Changing an antibody Fv against a polymerase beta nucleotidyltransferase domain

The target is a polymerase beta nucleotidyltransferase domain-containing protein from unclassified Candidatus Stahlbacteria.

Target sequence: MKELDKIKREIIETSQSYKPREIWLFGSLLEDFDKARDIDIGISGVDKDFFRLAGRLIGVLKKYGKKVDVIPLDWLWEKEVFMKEVRKGIRLYG

Starting Fv, with VH and VL each numbered sequentially: VH: EVKLVESGGGLVKPGGSLKLSCAASGFNIDDYFISWVRQTADKRLEWVASIDTKGIEFYSGSVKGRFTISRDIARNILYLQMSSLRSEDTAMYYCARYEIEDGGFYHWGQGTLVTVSS VL: DVVVTQTPLSLPVSLGDQASISCRSSEVSPNDDDDDSIEWYLQKPGQSPKLLIYKVSNRAPGVPDRFSGSGSGTDFTLKISRVEAEDLGVYYCFDTLTIQFKFGGGTKLEIK

Predicted starting complex, target first:
Amino acid sequence: MKELDKIKREIIETSQSYKPREIWLFGSLLEDFDKARDIDIGISGVDKDFFRLAGRLIGVLKKYGKKVDVIPLDWLWEKEVFMKEVRKGIRLYG
Amino acid sequence: EVKLVESGGGLVKPGGSLKLSCAASGFNIDDYFISWVRQTADKRLEWVASIDTKGIEFYSGSVKGRFTISRDIARNILYLQMSSLRSEDTAMYYCARYEIEDGGFYHWGQGTLVTVSS
Amino acid sequence: DVVVTQTPLSLPVSLGDQASISCRSSEVSPNDDDDDSIEWYLQKPGQSPKLLIYKVSNRAPGVPDRFSGSGSGTDFTLKISRVEAEDLGVYYCFDTLTIQFKFGGGTKLEIK
């Protein structure tokens, strides 16, 4: 899907200046782009400025008509079930 | 029209428990970052807890381990379960919706009063 | 943790005066973009807090242009060019730099 490749690029470009450790794209967007309602992004290594980064990602990606969820992975380390879902996705960076 | 209505406040003894509710209308609570913010008698505001769109919970250090934020998506209600209450937890508790993209709490409820006293 | 310090704690004014309120954060953004983690709120007597300024300098919908925000780094300022009676109340800055969100201690704007 050409739009999926654009989404991946825009996530990386928007996030680079925040010096993330890892960026993940996960969830139903990867399984069925047209039916997915959400763009789910996991980010580690951004403990200061996380909400600034999240807000910028929402602003850049809202044009795709999907709900943008930005998840701070550093605060989820002990939530085993959720992290398994993230790890099924694609690591865009790191 | 976005509306937030808190309830469940009251008088409770130290060590006690209380569960606050925030009924939301005009939006779905699972689409937003929703928070509890409290105001003590000296007018200080303190962020207490938040829950994000995926149900991930965030707590201030002052309440971590004692309070639990949760939600009932079907009923569109946010909760704050408070346990091991202390006198410093006495405050007006507000439910507020945060707009991550623009930055800010654009919508607040009227608050519900919790008094922790012997 | 981030500490947010607000000064003055009380600001007595006459109507029509200019007012200036300071907010200082103990930490700076490590990112080299503009700092935009500061918001300002007004709580009028008997009301819930209301957003005035977001991202340091942007007025929320319906906020008069006599309110302006500025600052960068660790130092941020809210200015009211001509105080009106409806502006009285307690002003708070709010810092979202980290997940441990922090309000300033408040500044009471009151008549001399």

All structures and binding outcomes here come from a model, and none has been measured.

What does VL I99R do? Ile99, in CDR-L3, rests against the target's Phe51 and Trp75. The change is predicted to weaken binding. Arginine keeps Trp75 but loses Phe51, and although hydrogen bonds appear elsewhere, VH Ile56 also parts from target Phe82. A charged side chain probably suits this aromatic patch poorly. The starting design remains the reference, the design on which each variant is built.

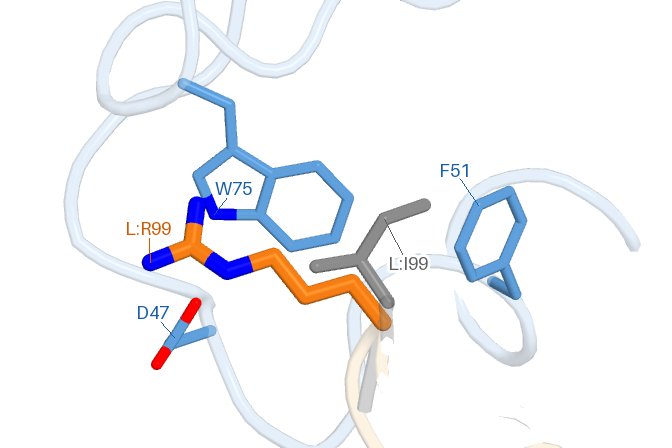
VL I99R beside target Asp47, Phe51 and Trp75, with the old side chain gray, the new one orange and target residues blue. Dashes in these pictures mark polar contacts in a single prediction; some don't hold up in repeat predictions, and the text doesn't count them.

How does VL L97E fare? Leu97 lies against target Lys48 and Asp49, and its backbone hydrogen-bonds to that of Asp49. This variant is much less likely to bind, by the model, which finds no reliable placement for it. Glutamate might pair with Lys48, but lost packing and repulsion from Asp49 plausibly count for more.

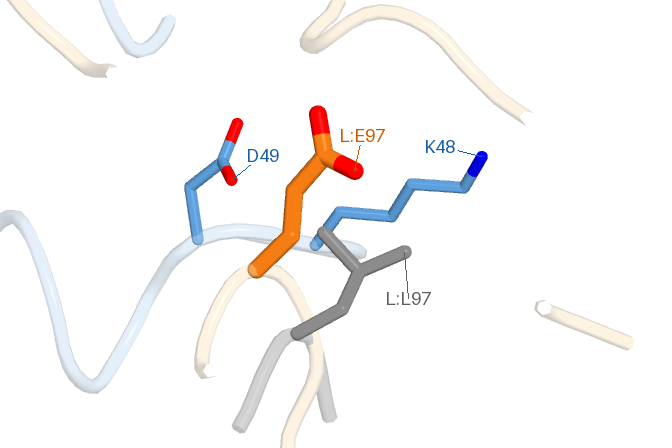
VL L97E with target Lys48 and Asp49.

What follows from VH F33Y with VL D35Q/T98A? Phe33 packs against target Phe51, while Asp35 grazes Arg52 and Thr98 grazes Asp47 and Lys48. The modelled interface deteriorates. Tyr33 still meets Phe51, and Gln35 gains a backbone hydrogen bond with Arg52, but VL Leu97 loses its backbone bond to target Asp49. That loss may matter, though no single change can be blamed.

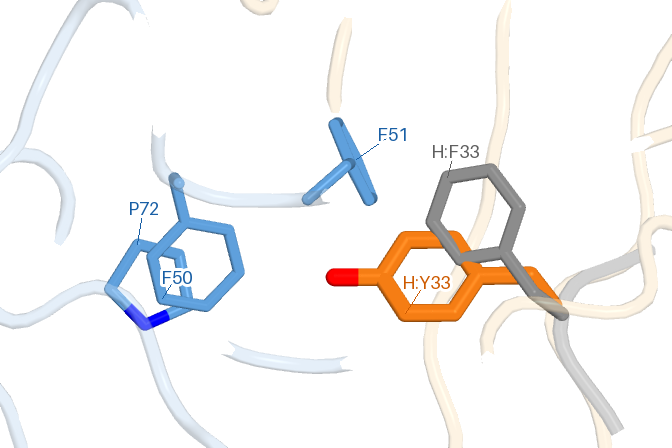
VH F33Y near target Phe50, Phe51 and Pro72.

And VH F58Q with VL S29T/P30G? Phe58, in CDR-H2, covers target Pro72 and Trp75. In CDR-L1, Ser29 hydrogen-bonds to target Asp49 and Pro30 leans on Lys48. The set is expected to reduce affinity sharply, and no dependable complex emerges. Removing an aromatic contact and loosening a loop with glycine could both contribute.

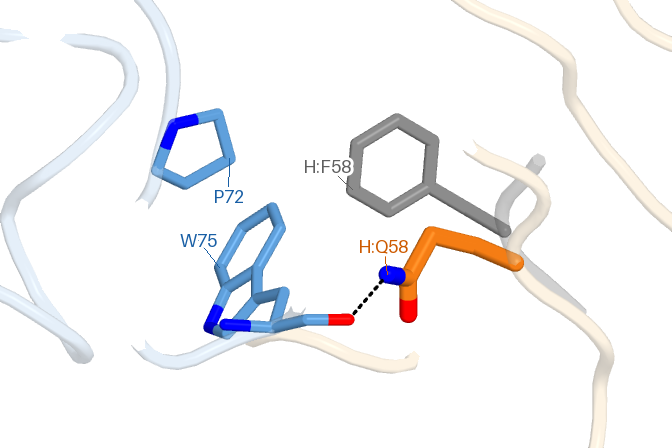
VH F58Q with target Pro72 and Trp75.

What happens with VL Q100L, at a CDR-L3 position that has no lasting contact with the target? The change is predicted to be harmful. Leucine does reach target Trp75, and no contact is lost, so the contacts leave this result unexplained.

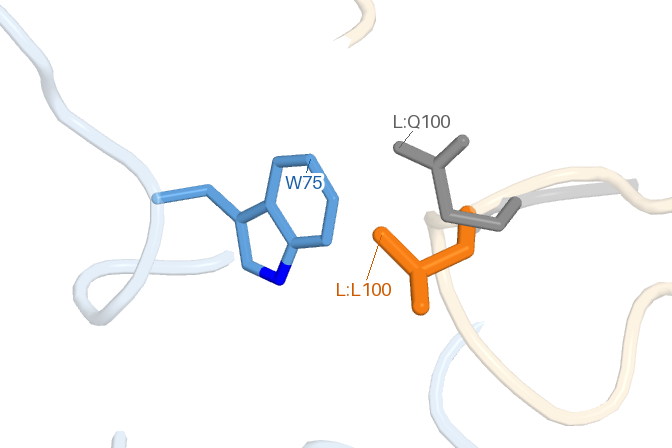
VL Q100L next to target Trp75.

What is the effect of VL S29D, which replaces the serine hydrogen-bonded to target Asp49? It is predicted to weaken binding. Asp29 holds no stable contact, and neighbouring VL Pro30 comes away from target Lys48. The likely cause is that a hydrogen-bond donor has become a carboxylate facing another carboxylate.

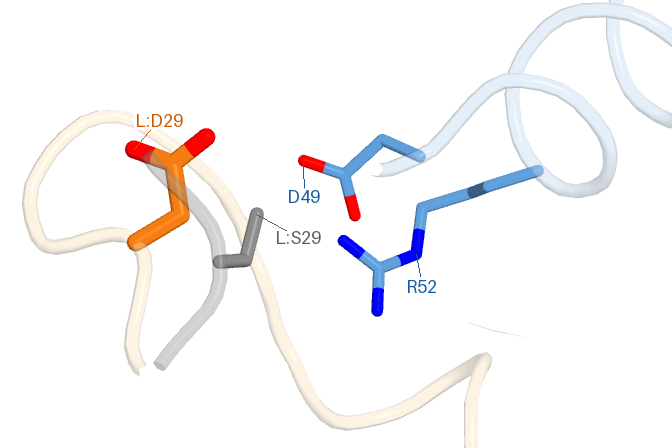
VL S29D with target Asp49 and Arg52.

How about VL N31L? Asn31, in CDR-L1, hydrogen-bonds to the backbone of target Ser17. The modelled interface improves, and this variant becomes the reference. Leucine gives up that bond and settles against target Tyr18, Asp49 and Arg52. Covering the tyrosine ring and the carbon stems of the charged side chains seems to be worth more than the polar contact.

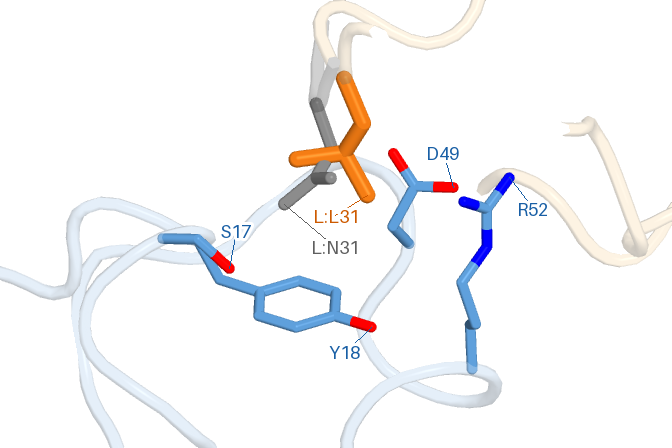
VL N31L among target Ser17, Tyr18, Asp49 and Arg52.

What does VL I99R do with VL Leu31 in place? Ile99 still sits against target Phe51 and Trp75 in the reference. Here the change is expected to reduce affinity greatly, and the model cannot settle on a bound arrangement. Arginine does poorly in both backgrounds, which suggests that this patch prefers a nonpolar partner.

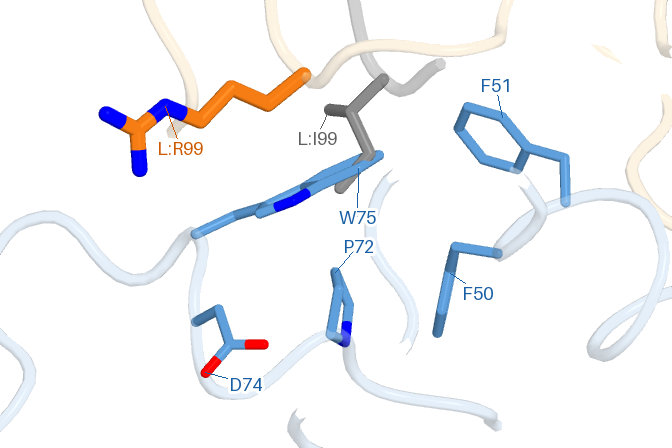
VL I99R with target Phe50, Phe51, Pro72, Asp74 and Trp75.

What comes of VH D30L with VL S29N/I99L? Asp30 only brushes target Lys67, Ser29 bonds to Asp49, and Ile99 contacts Phe51 and Trp75. The combination is predicted to be very harmful, leaving no trustworthy structure to inspect. The VL changes look mild, but both reshape contacting side chains. Fit may be tight there, although the VH change could also be responsible.

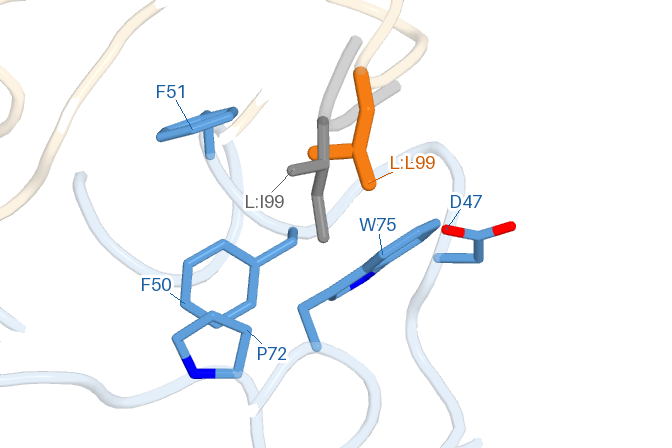
VL I99L near target Asp47, Phe50, Phe51, Pro72 and Trp75.

How does VL D34Y/T98I/I99P turn out? Asp34 makes a backbone hydrogen bond with target Arg52, Thr98 lightly touches Asp47 and Lys48, and Ile99 occupies the aromatic patch. By the model, this variant is far less likely to bind, and its position on the target is uncertain. Proline may distort CDR-L3, but its effect cannot be separated from the others.

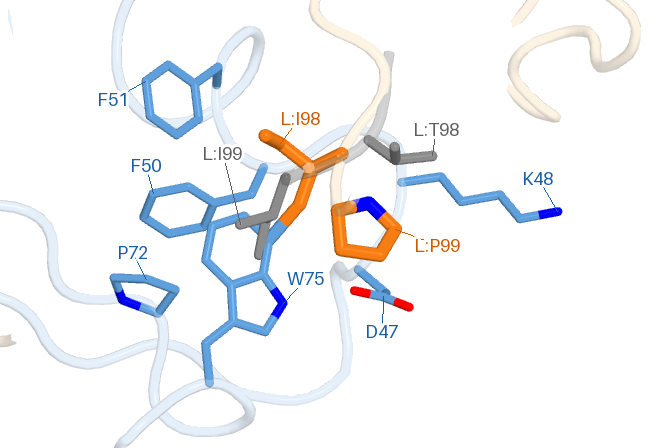
VL T98I/I99P with target Asp47, Lys48, Phe50, Phe51, Pro72 and Trp75.

What does VL L31F do where leucine meets target Tyr18, Asp49 and Arg52? The modelled interface deteriorates markedly. Phenylalanine keeps Tyr18 and Asp49 but trades Arg52 for Lys19. Elsewhere VH Ile100 gains target Phe51, while VL Leu97 loses Lys48. The larger, rigid ring probably fits differently and shifts nearby loops, so hydrophobicity alone seems insufficient here.

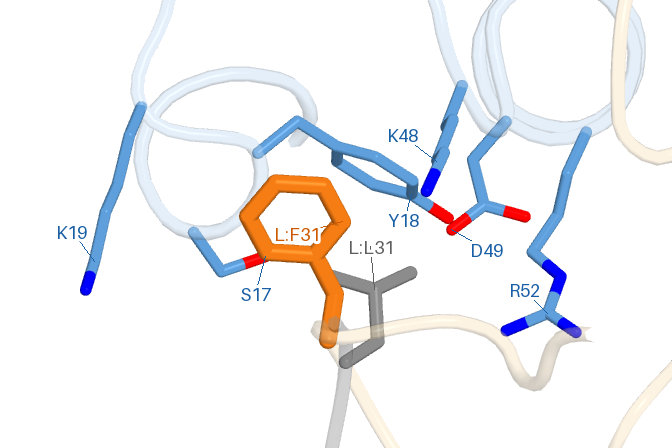
VL L31F among target Ser17, Tyr18, Lys19, Lys48, Asp49 and Arg52.

And VL L31R/L97Y/T98H? Leu31 lies on target Tyr18, Asp49 and Arg52, Leu97 engages Lys48 and the Asp49 backbone, and Thr98 skims Asp47 and Lys48. These changes are predicted to weaken binding substantially. Tyr97 and His98 both pack against Lys48, and Arg31 hydrogen-bonds to target Ser17 but comes close to Arg56. VL Ser29 gains a bond to target Arg52, while VL Asp34 loses its bond there and VL Asp36 its packing. Repulsion between Arg31 and Arg56 may rearrange CDR-L1, though that change is not tested alone.

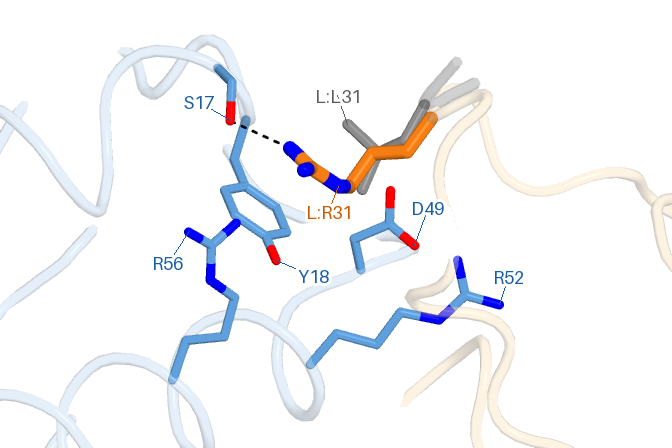
VL L31R with target Ser17, Tyr18, Asp49, Arg52 and Arg56.

What results from VL D32P/Q100L/F101W? Asp32 and Gln100 have no persistent target contact, and Phe101 packs against target Phe51. The set is expected to enhance affinity and is carried forward as the reference. Trp101 stays on Phe51, while Pro32 and Leu100 hold no firm contact. VH Ile100 also reaches Phe51, and VH Asp31 packs against target Lys67. However, VL Asp33 loses a salt bridge to target Arg56, and VL Asp35 nears the like-charged Asp49. A broader ring or a stiffer loop could explain the gain. Since Q100L alone was predicted to be harmful earlier, it may simply be a passenger.

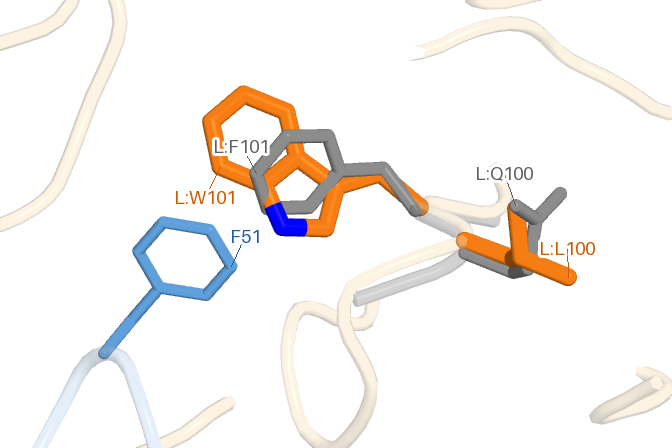
VL Q100L/F101W with target Phe51.

How does VH T53S/E99D with VL D35N fare? Thr53 hydrogen-bonds to target Asp69, Glu99 has no regular partner on the target, and Asp35 sits near target Asp49. This variant is more likely to bind, by the model, and becomes the reference. Ser53 keeps the bond and adds packing against target Lys67, Asn35 just grazes Arg52, and VL Ile99 gains Pro72. Relief of charge repulsion and a closer fit at VH 53 are both plausible reasons, neither tested separately.

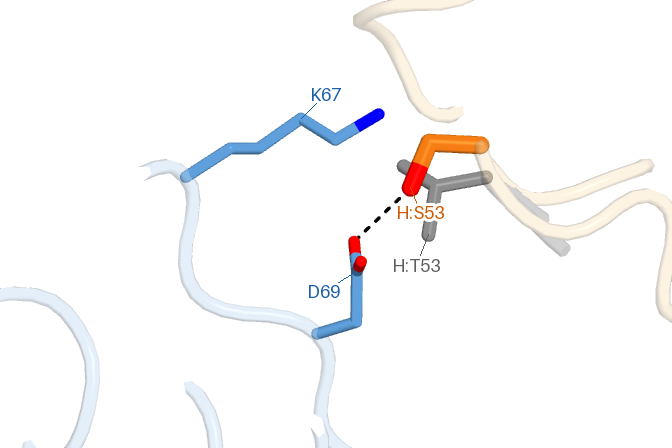
VH T53S beside target Lys67 and Asp69.

What happens with VH D31E/S53A and VL D33K? Asp31 forms a salt bridge with target Lys67, Ser53 contacts Lys67 and bonds to Asp69, and in this reference Asp33 pairs with both Arg52 and Arg56. The changes are predicted to weaken binding severely, and no convincing complex forms. Alanine removes the hydroxyl and lysine sets a positive charge against arginines, so either could contribute, as could the longer acid at VH 31.

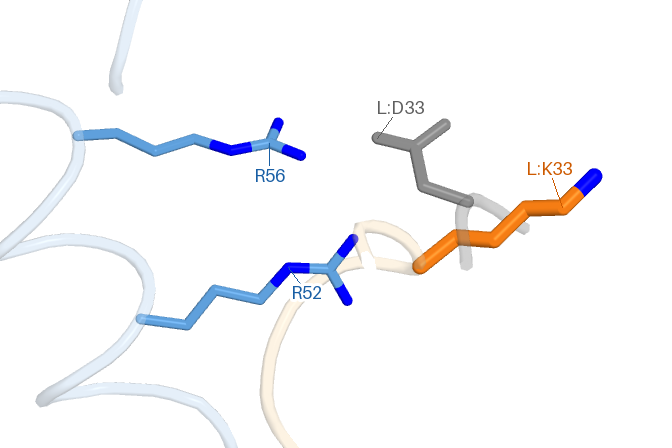
VL D33K laid onto the earlier design's pose, with target Arg52 and Arg56.

The best design overall carries VH T53S/E99D and VL N31L/D32P/D35N/Q100L/F101W, and by the model it is far more likely to bind than the start.

Its sequence: VH: EVKLVESGGGLVKPGGSLKLSCAASGFNIDDYFISWVRQTADKRLEWVASIDSKGIEFYSGSVKGRFTISRDIARNILYLQMSSLRSEDTAMYYCARYDIEDGGFYHWGQGTLVTVSS VL: DVVVTQTPLSLPVSLGDQASISCRSSEVSPLPDDNDSIEWYLQKPGQSPKLLIYKVSNRAPGVPDRFSGSGSGTDFTLKISRVEAEDLGVYYCFDTLTILWKFGGGTKLEIK

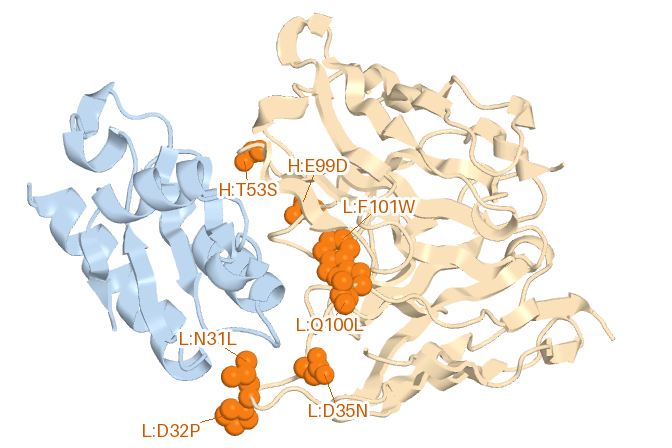
The whole final complex, with the target pale blue, the binder pale orange and side chains that differ from the start as orange spheres.

The predictions favor a nonpolar center over target Phe51, Pro72 and Trp75, supplied by isoleucine at VL 99 and aromatic rings at VL 101, VH 33 and VH 58, with VH Ile100 alongside. They also favor leucine at VL 31, against target Tyr18, Asp49 and Arg52, the only gain traced to a single change. Leucine suits VL 97 as well, where the backbone bonds to target Asp49.

Around that center, the favored design matches the target's polar groups. Serines at VL 29 and VH 53 bond to target Asp49 and Asp69, acids at VL 33 and 36 face the helix bearing Arg52 and Arg56, and VH Asp31 pairs with Lys67. Other modelled contacts persist but are never varied: VH Lys54 with target Asp38, Asp40 and Asp69, VH Ile56 with Ile71, Leu76 and Phe82, VH Glu101 with Lys62, and VL Glu27 with Lys48.

The predictions disfavor acids at VL 29 or 97, arginine at VL 99 and phenylalanine at VL 31. Less certainly, because the evidence comes from combined changes, they also disfavor positive charges at VL 31 or 33, facing the target's arginines.